# Substitutions in a minibinder against a viral tape measure chaperone

Target, a viral tape measure chaperone: MINLKDIALDTKQIEVEYPGLEGFILQLNHISKNKSREILKASEKVTMKSGRPVSGMDDDKFNELFVEASISGWKGLTLAHLDNLMLLNLEGHDLSEEVPFSIDNGVMLMKNSAAFDEWINGIVFQIDSFRATKS

Starting binder: DEERRRRLLQIAEELEEEARRMAGAGAPPRAVNRLLRIARLVRYFLENDFDLDFIEHFVERMLR

All structures and binding effects here were computed and would need experimental confirmation.

## Asparagine 33 to serine

Changing binder asparagine 33 to serine gave a candidate predicted to perform on par with the starting design. Neither residue held a steady target contact. A distant salt bridge from binder Arg64 to target Asp59 disappeared, and the substitution was not kept.

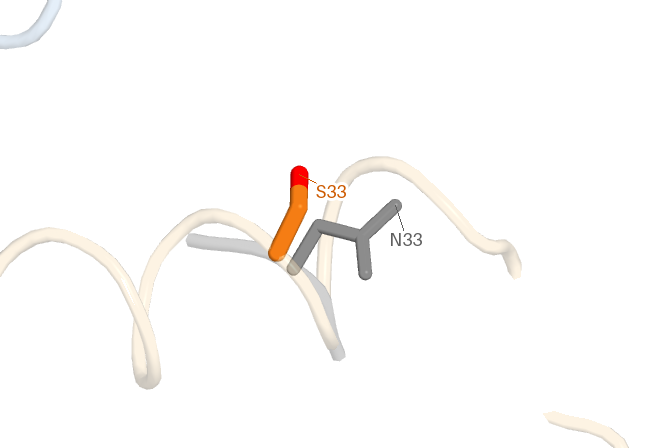
Asparagine 33 to serine, with the old side chain gray and the new orange; target residues, blue in other close-ups, were too distant to draw. The close-ups each come from a single predicted structure, whose polar contacts are dashed; only those that persist from model to model count as bonds in the text.

## Asparagine 33 to serine, arginine 37 to serine, valine 59 to isoleucine

With asparagine 33 to serine, arginine 37 to serine and valine 59 to isoleucine installed, the binder was predicted to be superior. Binder Ser37 replaced a salt bridge to target Glu118 with a hydrogen bond and packing. Ser33 only grazed that glutamate, and Ile59 had no steady contact. Elsewhere, binder Phe50 and Phe54 gained packing against target Ser32 and Leu40, respectively.

The smaller residue at 37 may have let the binder settle closer, but no substitution could be credited alone. This candidate became the parent sequence, the base for further changes.

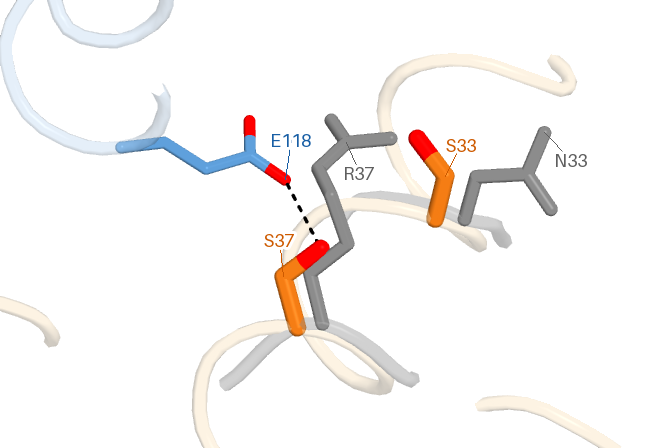
Arginine 37 to serine and asparagine 33 to serine, with target Glu118.

## Aspartate 49 to glycine

After changing aspartate 49 to glycine, modelled binding appeared unaffected. Both loop residues merely brushed target Lys33, although binder Leu41 lost its packing against target Gly122. The parent sequence stayed.

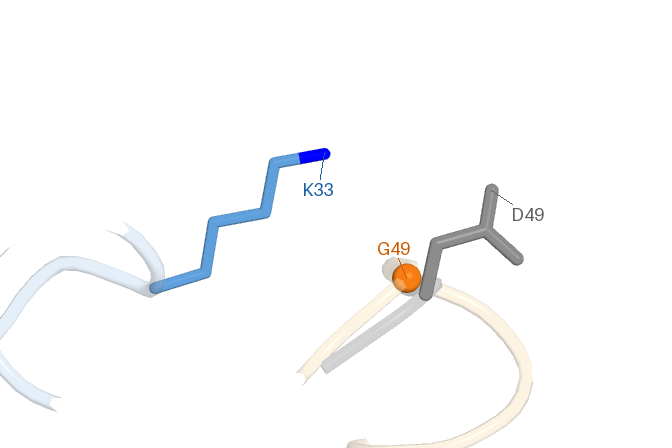
Aspartate 49 to glycine, with target Lys33.

## Tyrosine 44 to isoleucine, phenylalanine 45 to tryptophan, phenylalanine 50 to alanine

The computed effect of tyrosine 44 to isoleucine, phenylalanine 45 to tryptophan and phenylalanine 50 to alanine was strongly unfavorable. The original rings had all rested against target Phe125, and binder Tyr44 had hydrogen-bonded to the backbone of target Phe125 and Ile127. The candidate could not be placed reliably and was dropped, suggesting that this aromatic cluster mattered as a group.

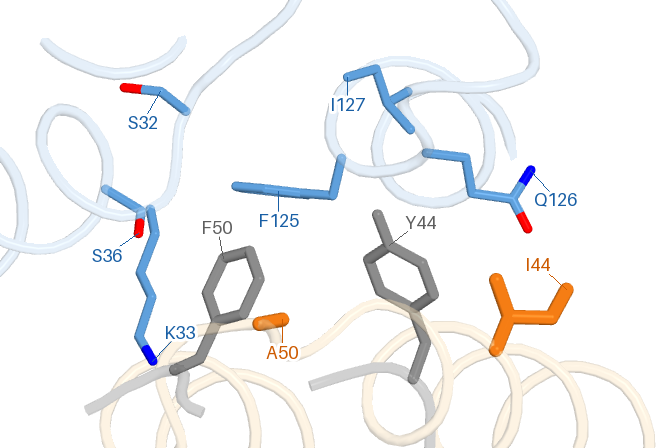
Phenylalanine 50 to alanine and tyrosine 44 to isoleucine, with target Lys33, Ser36, Phe125 and Ile127.

## Arginine 61 to alanine

The arginine 61 to alanine candidate was expected to bind far worse. From the binder's third helix, Arg61 had packed against target Phe62, formed a salt bridge with Asp117 and hydrogen-bonded to Asn121. Alanine, short and uncharged, kept none of these interactions, and binder Phe54 also lost contact with target Leu40. Arginine stayed.

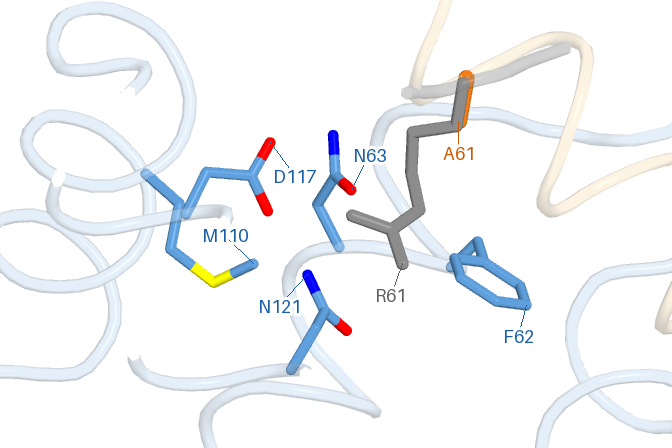
Arginine 61 to alanine, with target Phe62, Asp117 and Asn121.

## Methionine 62 to tyrosine

What methionine 62 to tyrosine did was reduce predicted binding. The ring kept methionine's contact with target Asp117 and added Glu118, while binder Arg61 switched its hydrogen bond from target Asn121 to Asn63. The bulkier side chain may have fitted poorly despite the added contact. It was not kept.

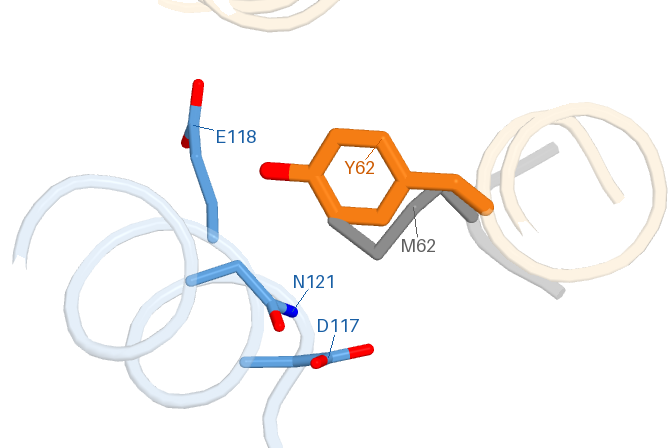
Methionine 62 to tyrosine, with target Asp117, Glu118 and Asn121.

## Arginine 61 to leucine

The arginine 61 to leucine candidate performed far worse than the parent sequence in the predictions. No reliable bound arrangement emerged, and it was discarded. Like alanine, leucine could offer no polar side-chain interactions to target Asp117 or Asn121, so hydrophobic bulk alone seemed insufficient.

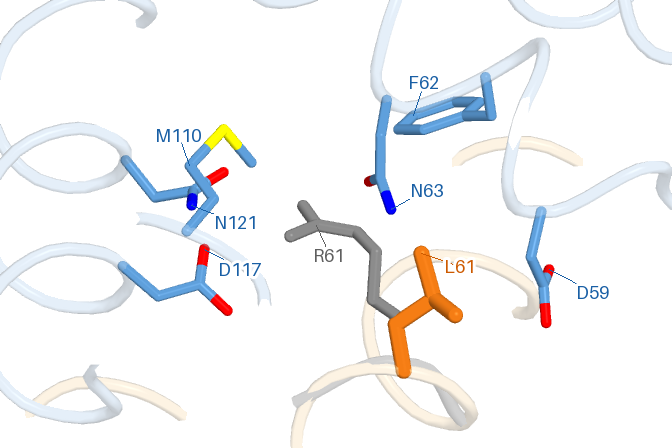
Arginine 61 to leucine, overlaid on the earlier pose, with target Phe62, Asp117 and Asn121.

## Leucine 41 to asparagine

With leucine 41 changed to asparagine, the binder was predicted to be superior. Leucine, in the second helix, had lain against target Asn121, Gly122 and Gln126, whereas asparagine hydrogen-bonded to the Asn121 backbone. Binder Arg34 also gained a backbone hydrogen bond with target Glu118, and binder Met62 reached target Asn121. An amide plausibly suited this polar surface better than a hydrocarbon. The substitution joined the parent sequence.

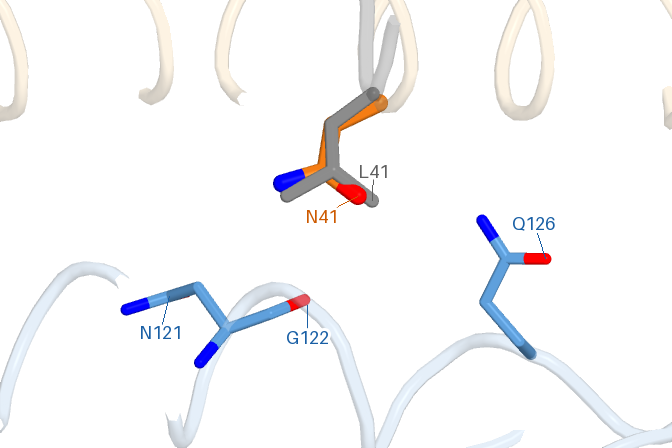
Leucine 41 to asparagine, with target Asn121, Gly122 and Gln126.

## Arginine 64 to asparagine

After changing arginine 64 to asparagine, computed binding appeared unaffected. The binder's last residue lost its salt bridge to target Asp59, and binder Asn41 and Met62 lost their contacts with target Asn121. These interactions therefore seemed dispensable, but the candidate was not adopted.

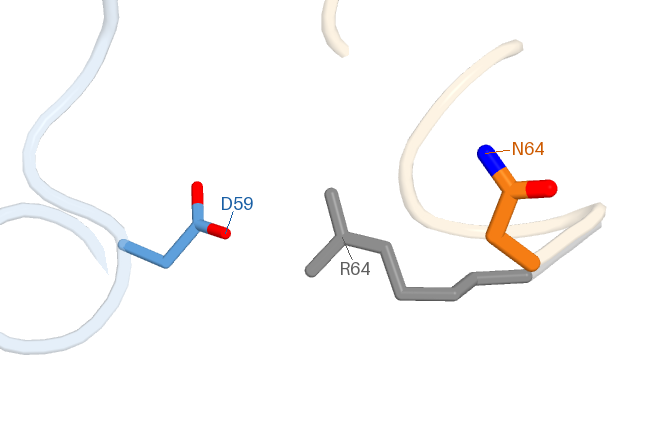
Arginine 64 to asparagine, with target Asp59.

## Histidine 57 to tyrosine

The predicted effect of histidine 57 to tyrosine was favorable. In the third helix, tyrosine preserved histidine's packing against target Leu40, Met57 and Phe62 and added a hydrogen bond to target Asp59. Its ring probably suited the hydrophobic patch while carrying a hydroxyl to the acidic edge. The substitution was carried forward.

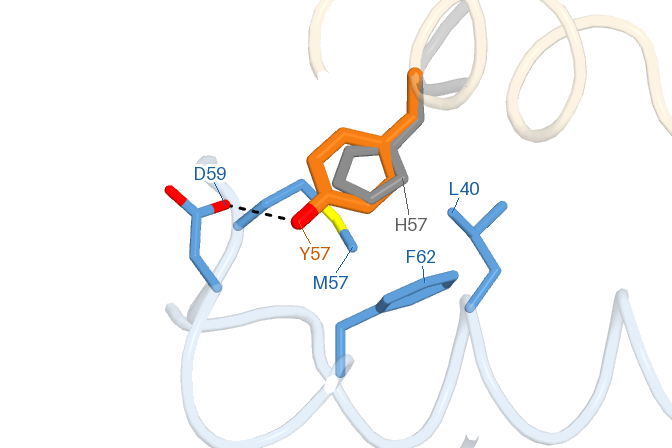
Histidine 57 to tyrosine, with target Leu40, Met57, Asp59 and Phe62.

## Aspartate 49 to glycine, revisited

On the updated parent sequence, the aspartate 49 to glycine candidate was expected to bind about equally. Again, both residues only skimmed target Lys33, suggesting that the opposite charges contributed little. Aspartate remained.

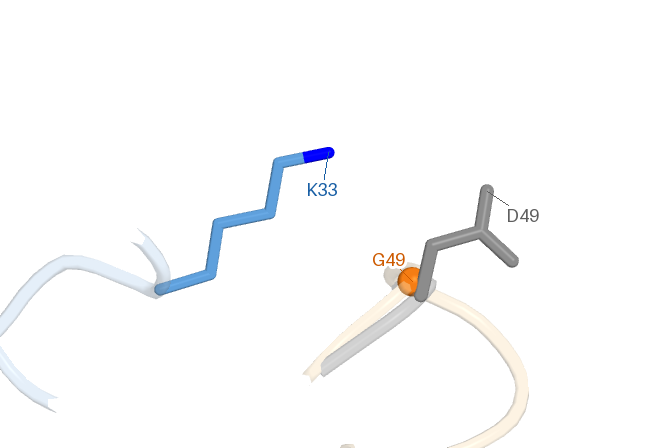
Aspartate 49 to glycine, beside target Lys33.

## Asparagine 48 to glutamate

Changing asparagine 48 to glutamate essentially left predicted binding as it was. A glancing contact with target Lys33 became a backbone hydrogen bond, while binder Phe50 lost its packing against target Phe125. Gain and loss may have cancelled, and the substitution was not kept.

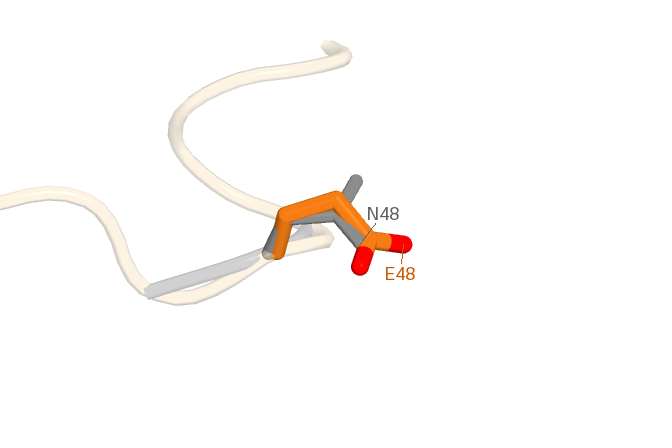
Asparagine 48 to glutamate, with no target residue near enough to draw.

## Leucine 9 to alanine, proline 29 to alanine, methionine 62 to serine

The candidate combining leucine 9 to alanine, proline 29 to alanine and methionine 62 to serine was predicted to perform on par with the parent sequence, which stayed. Positions 9 and 29 had no steady target contacts before or after. Ser62 gave up packing against target Asp117 and Asn121.

Binder Arg61 again moved its hydrogen bond to target Asn63, so that switch alone seemed unlikely to explain the earlier setback with Tyr62.

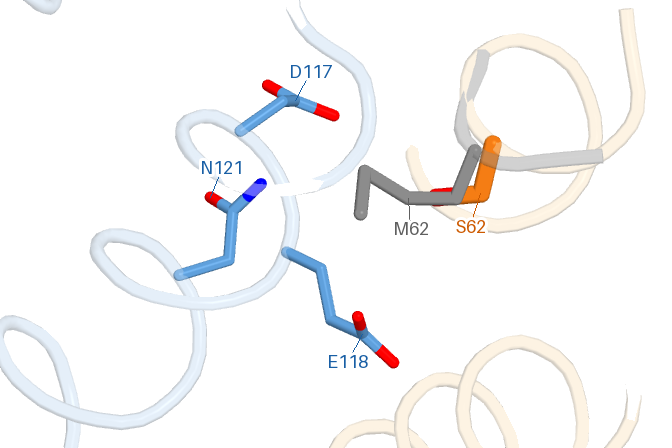
Methionine 62 to serine, with target Asp117, Glu118 and Asn121.

## Aspartate 53 to methionine

With aspartate 53 changed to methionine, the binder was predicted to be equivalent. Methionine rested against target Leu40, which aspartate had scarcely reached, but binder Phe50 lost contact with target Phe125. The new hydrophobic contact brought no evident net benefit, and aspartate stayed.

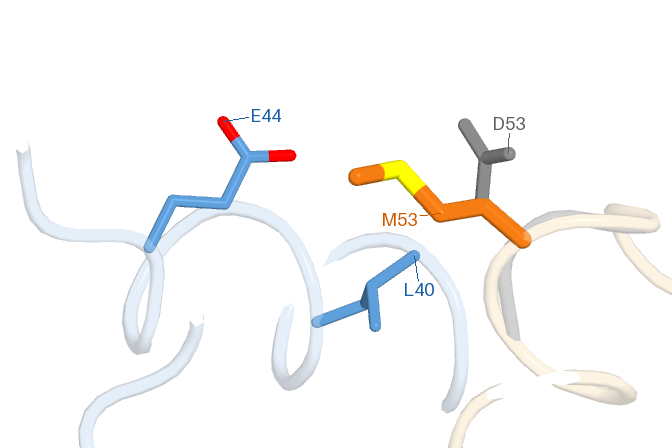
Aspartate 53 to methionine, with target Leu40 and Glu44.

## Arginine 30 to glutamine, arginine 40 to serine, tyrosine 57 to arginine

In the presence of arginine 30 to glutamine, arginine 40 to serine and tyrosine 57 to arginine, modelled binding appeared diminished. Gln30 lost arginine's salt bridge to target Glu118, hydrogen bond to the Ala114 backbone and packing against Ala115. Arg57 retained only target Met57 from tyrosine's partners, and binder Arg61 lost its salt bridge to target Asp117.

New hydrogen bonds from binder Ser40 and Asn41 to target Gln126 apparently did not compensate. No single substitution could be blamed, and all were dropped.

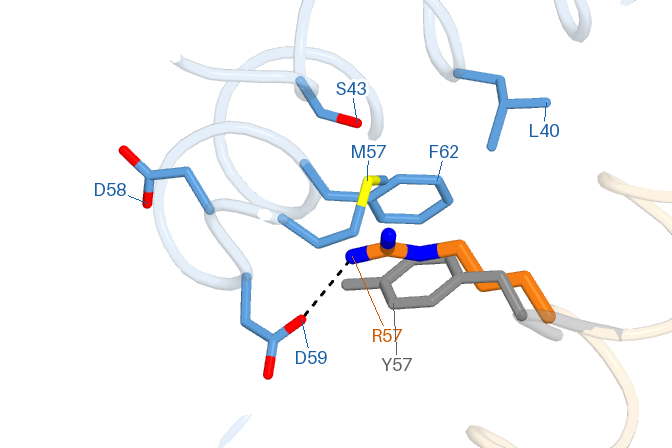
Tyrosine 57 to arginine, with target Leu40, Met57, Asp59 and Phe62.

## Tyrosine 44 to threonine, phenylalanine 50 to leucine, arginine 61 to threonine

The computed effect of tyrosine 44 to threonine, phenylalanine 50 to leucine and arginine 61 to threonine was strongly unfavorable. Thr44 lost the hydrogen bonds to the target backbone and touched only Gln126. Leu50 kept target Phe125 but lost Ser32, Lys33 and Ser36, while Thr61 had no lasting contact.

New polar contacts from binder Arg34 and Asn41 did not rescue the candidate, which was discarded. Since removing Arg61 alone had been so costly, the share due to the rings remained uncertain.

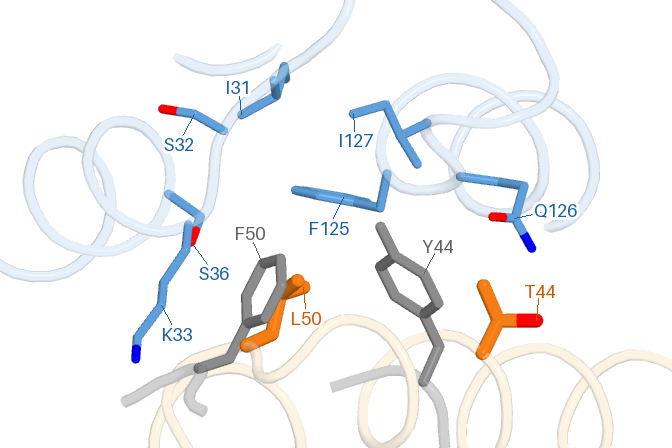
Phenylalanine 50 to leucine and tyrosine 44 to threonine, with target Ser32, Lys33, Ser36, Phe125 and Gln126.

## Phenylalanine 54 to aspartate

The phenylalanine 54 to aspartate candidate was expected to bind far worse. The ring had sat among target Ser36, Leu40, Phe62 and Phe125, and without it no dependable complex was found. Aspartate probably both removed packing and put a charge against a largely nonpolar surface. Phenylalanine stayed.

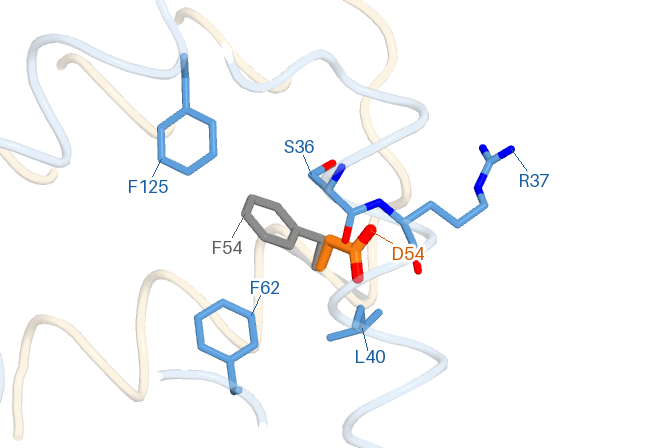
Phenylalanine 54 to aspartate, overlaid on the earlier pose, with target Leu40, Phe62 and Phe125.

## Phenylalanine 54 to leucine, arginine 61 to threonine, arginine 64 to glutamine

Together, phenylalanine 54 to leucine, arginine 61 to threonine and arginine 64 to glutamine sharply reduced predicted binding. The candidate lacked the central ring and the charges that had paired with target Asp117 and Asp59. It could not be positioned with confidence and was rejected. Losing Arg61 might have sufficed, leaving tolerance for Leu54 unresolved.

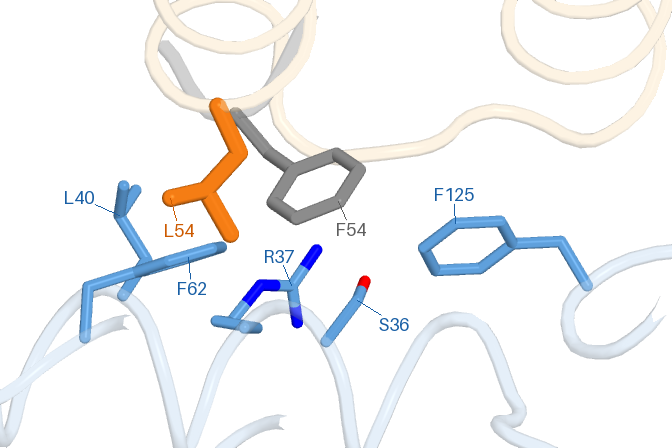
Phenylalanine 54 to leucine, overlaid on the earlier pose, with target Leu40, Phe62 and Phe125.

## Arginine 64 to glutamine

The arginine 64 to glutamine candidate was predicted to perform on par with the parent sequence. As with asparagine, the salt bridge to target Asp59 vanished at little apparent cost, perhaps because an ion pair at a chain end competes with water. The substitution was not adopted.

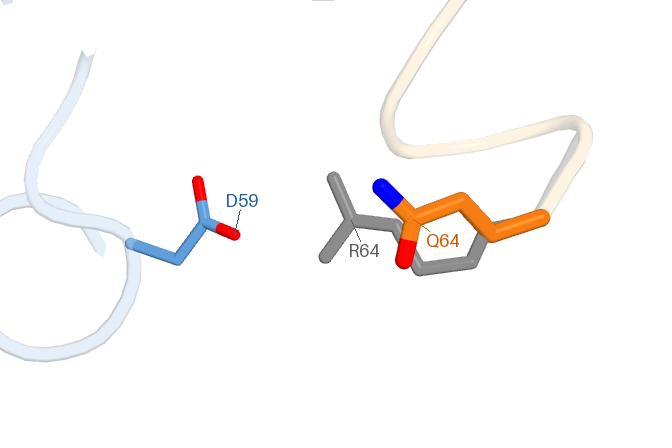
Arginine 64 to glutamine, with target Asp59.

## The final design and what the predictions favored

The best design carried Ser33, Ser37, Asn41, Tyr57 and Ile59. It was predicted to bind far better than the start, with a confidently modelled interface.

Final binder: DEERRRRLLQIAEELEEEARRMAGAGAPPRAVSRLLSIARNVRYFLENDFDLDFIEYFIERMLR

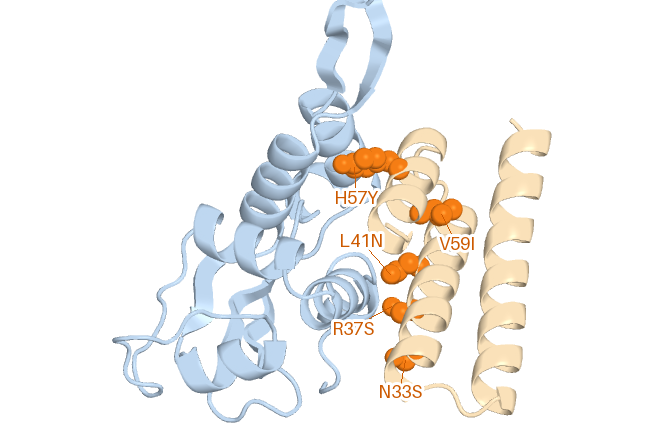
The final complex, with the target pale blue, the binder pale orange and side chains differing from the start as orange spheres.

The predictions favored an aromatic core, with binder Phe54 against target Leu40, Phe62 and Phe125, and binder Tyr57 combining packing with a hydrogen bond to target Asp59. Binder Tyr44, Phe45 and Phe50 surrounded target Phe125, though they were tested only in combinations. At position 61, the predictions favored arginine, long enough to lie against target Phe62 and charged to pair with Asp117.

Along the second helix, they favored polar Asn41, although its hydrogen bond did not persist in the final model, and Ser37 as part of a combined change. Binder positions 48, 49, 53 and 64 tolerated the substitutions tried. The changes to avoid were replacing Arg61 with shorter uncharged residues, putting an acid at 54, dismantling the aromatic cluster and enlarging 62 to tyrosine.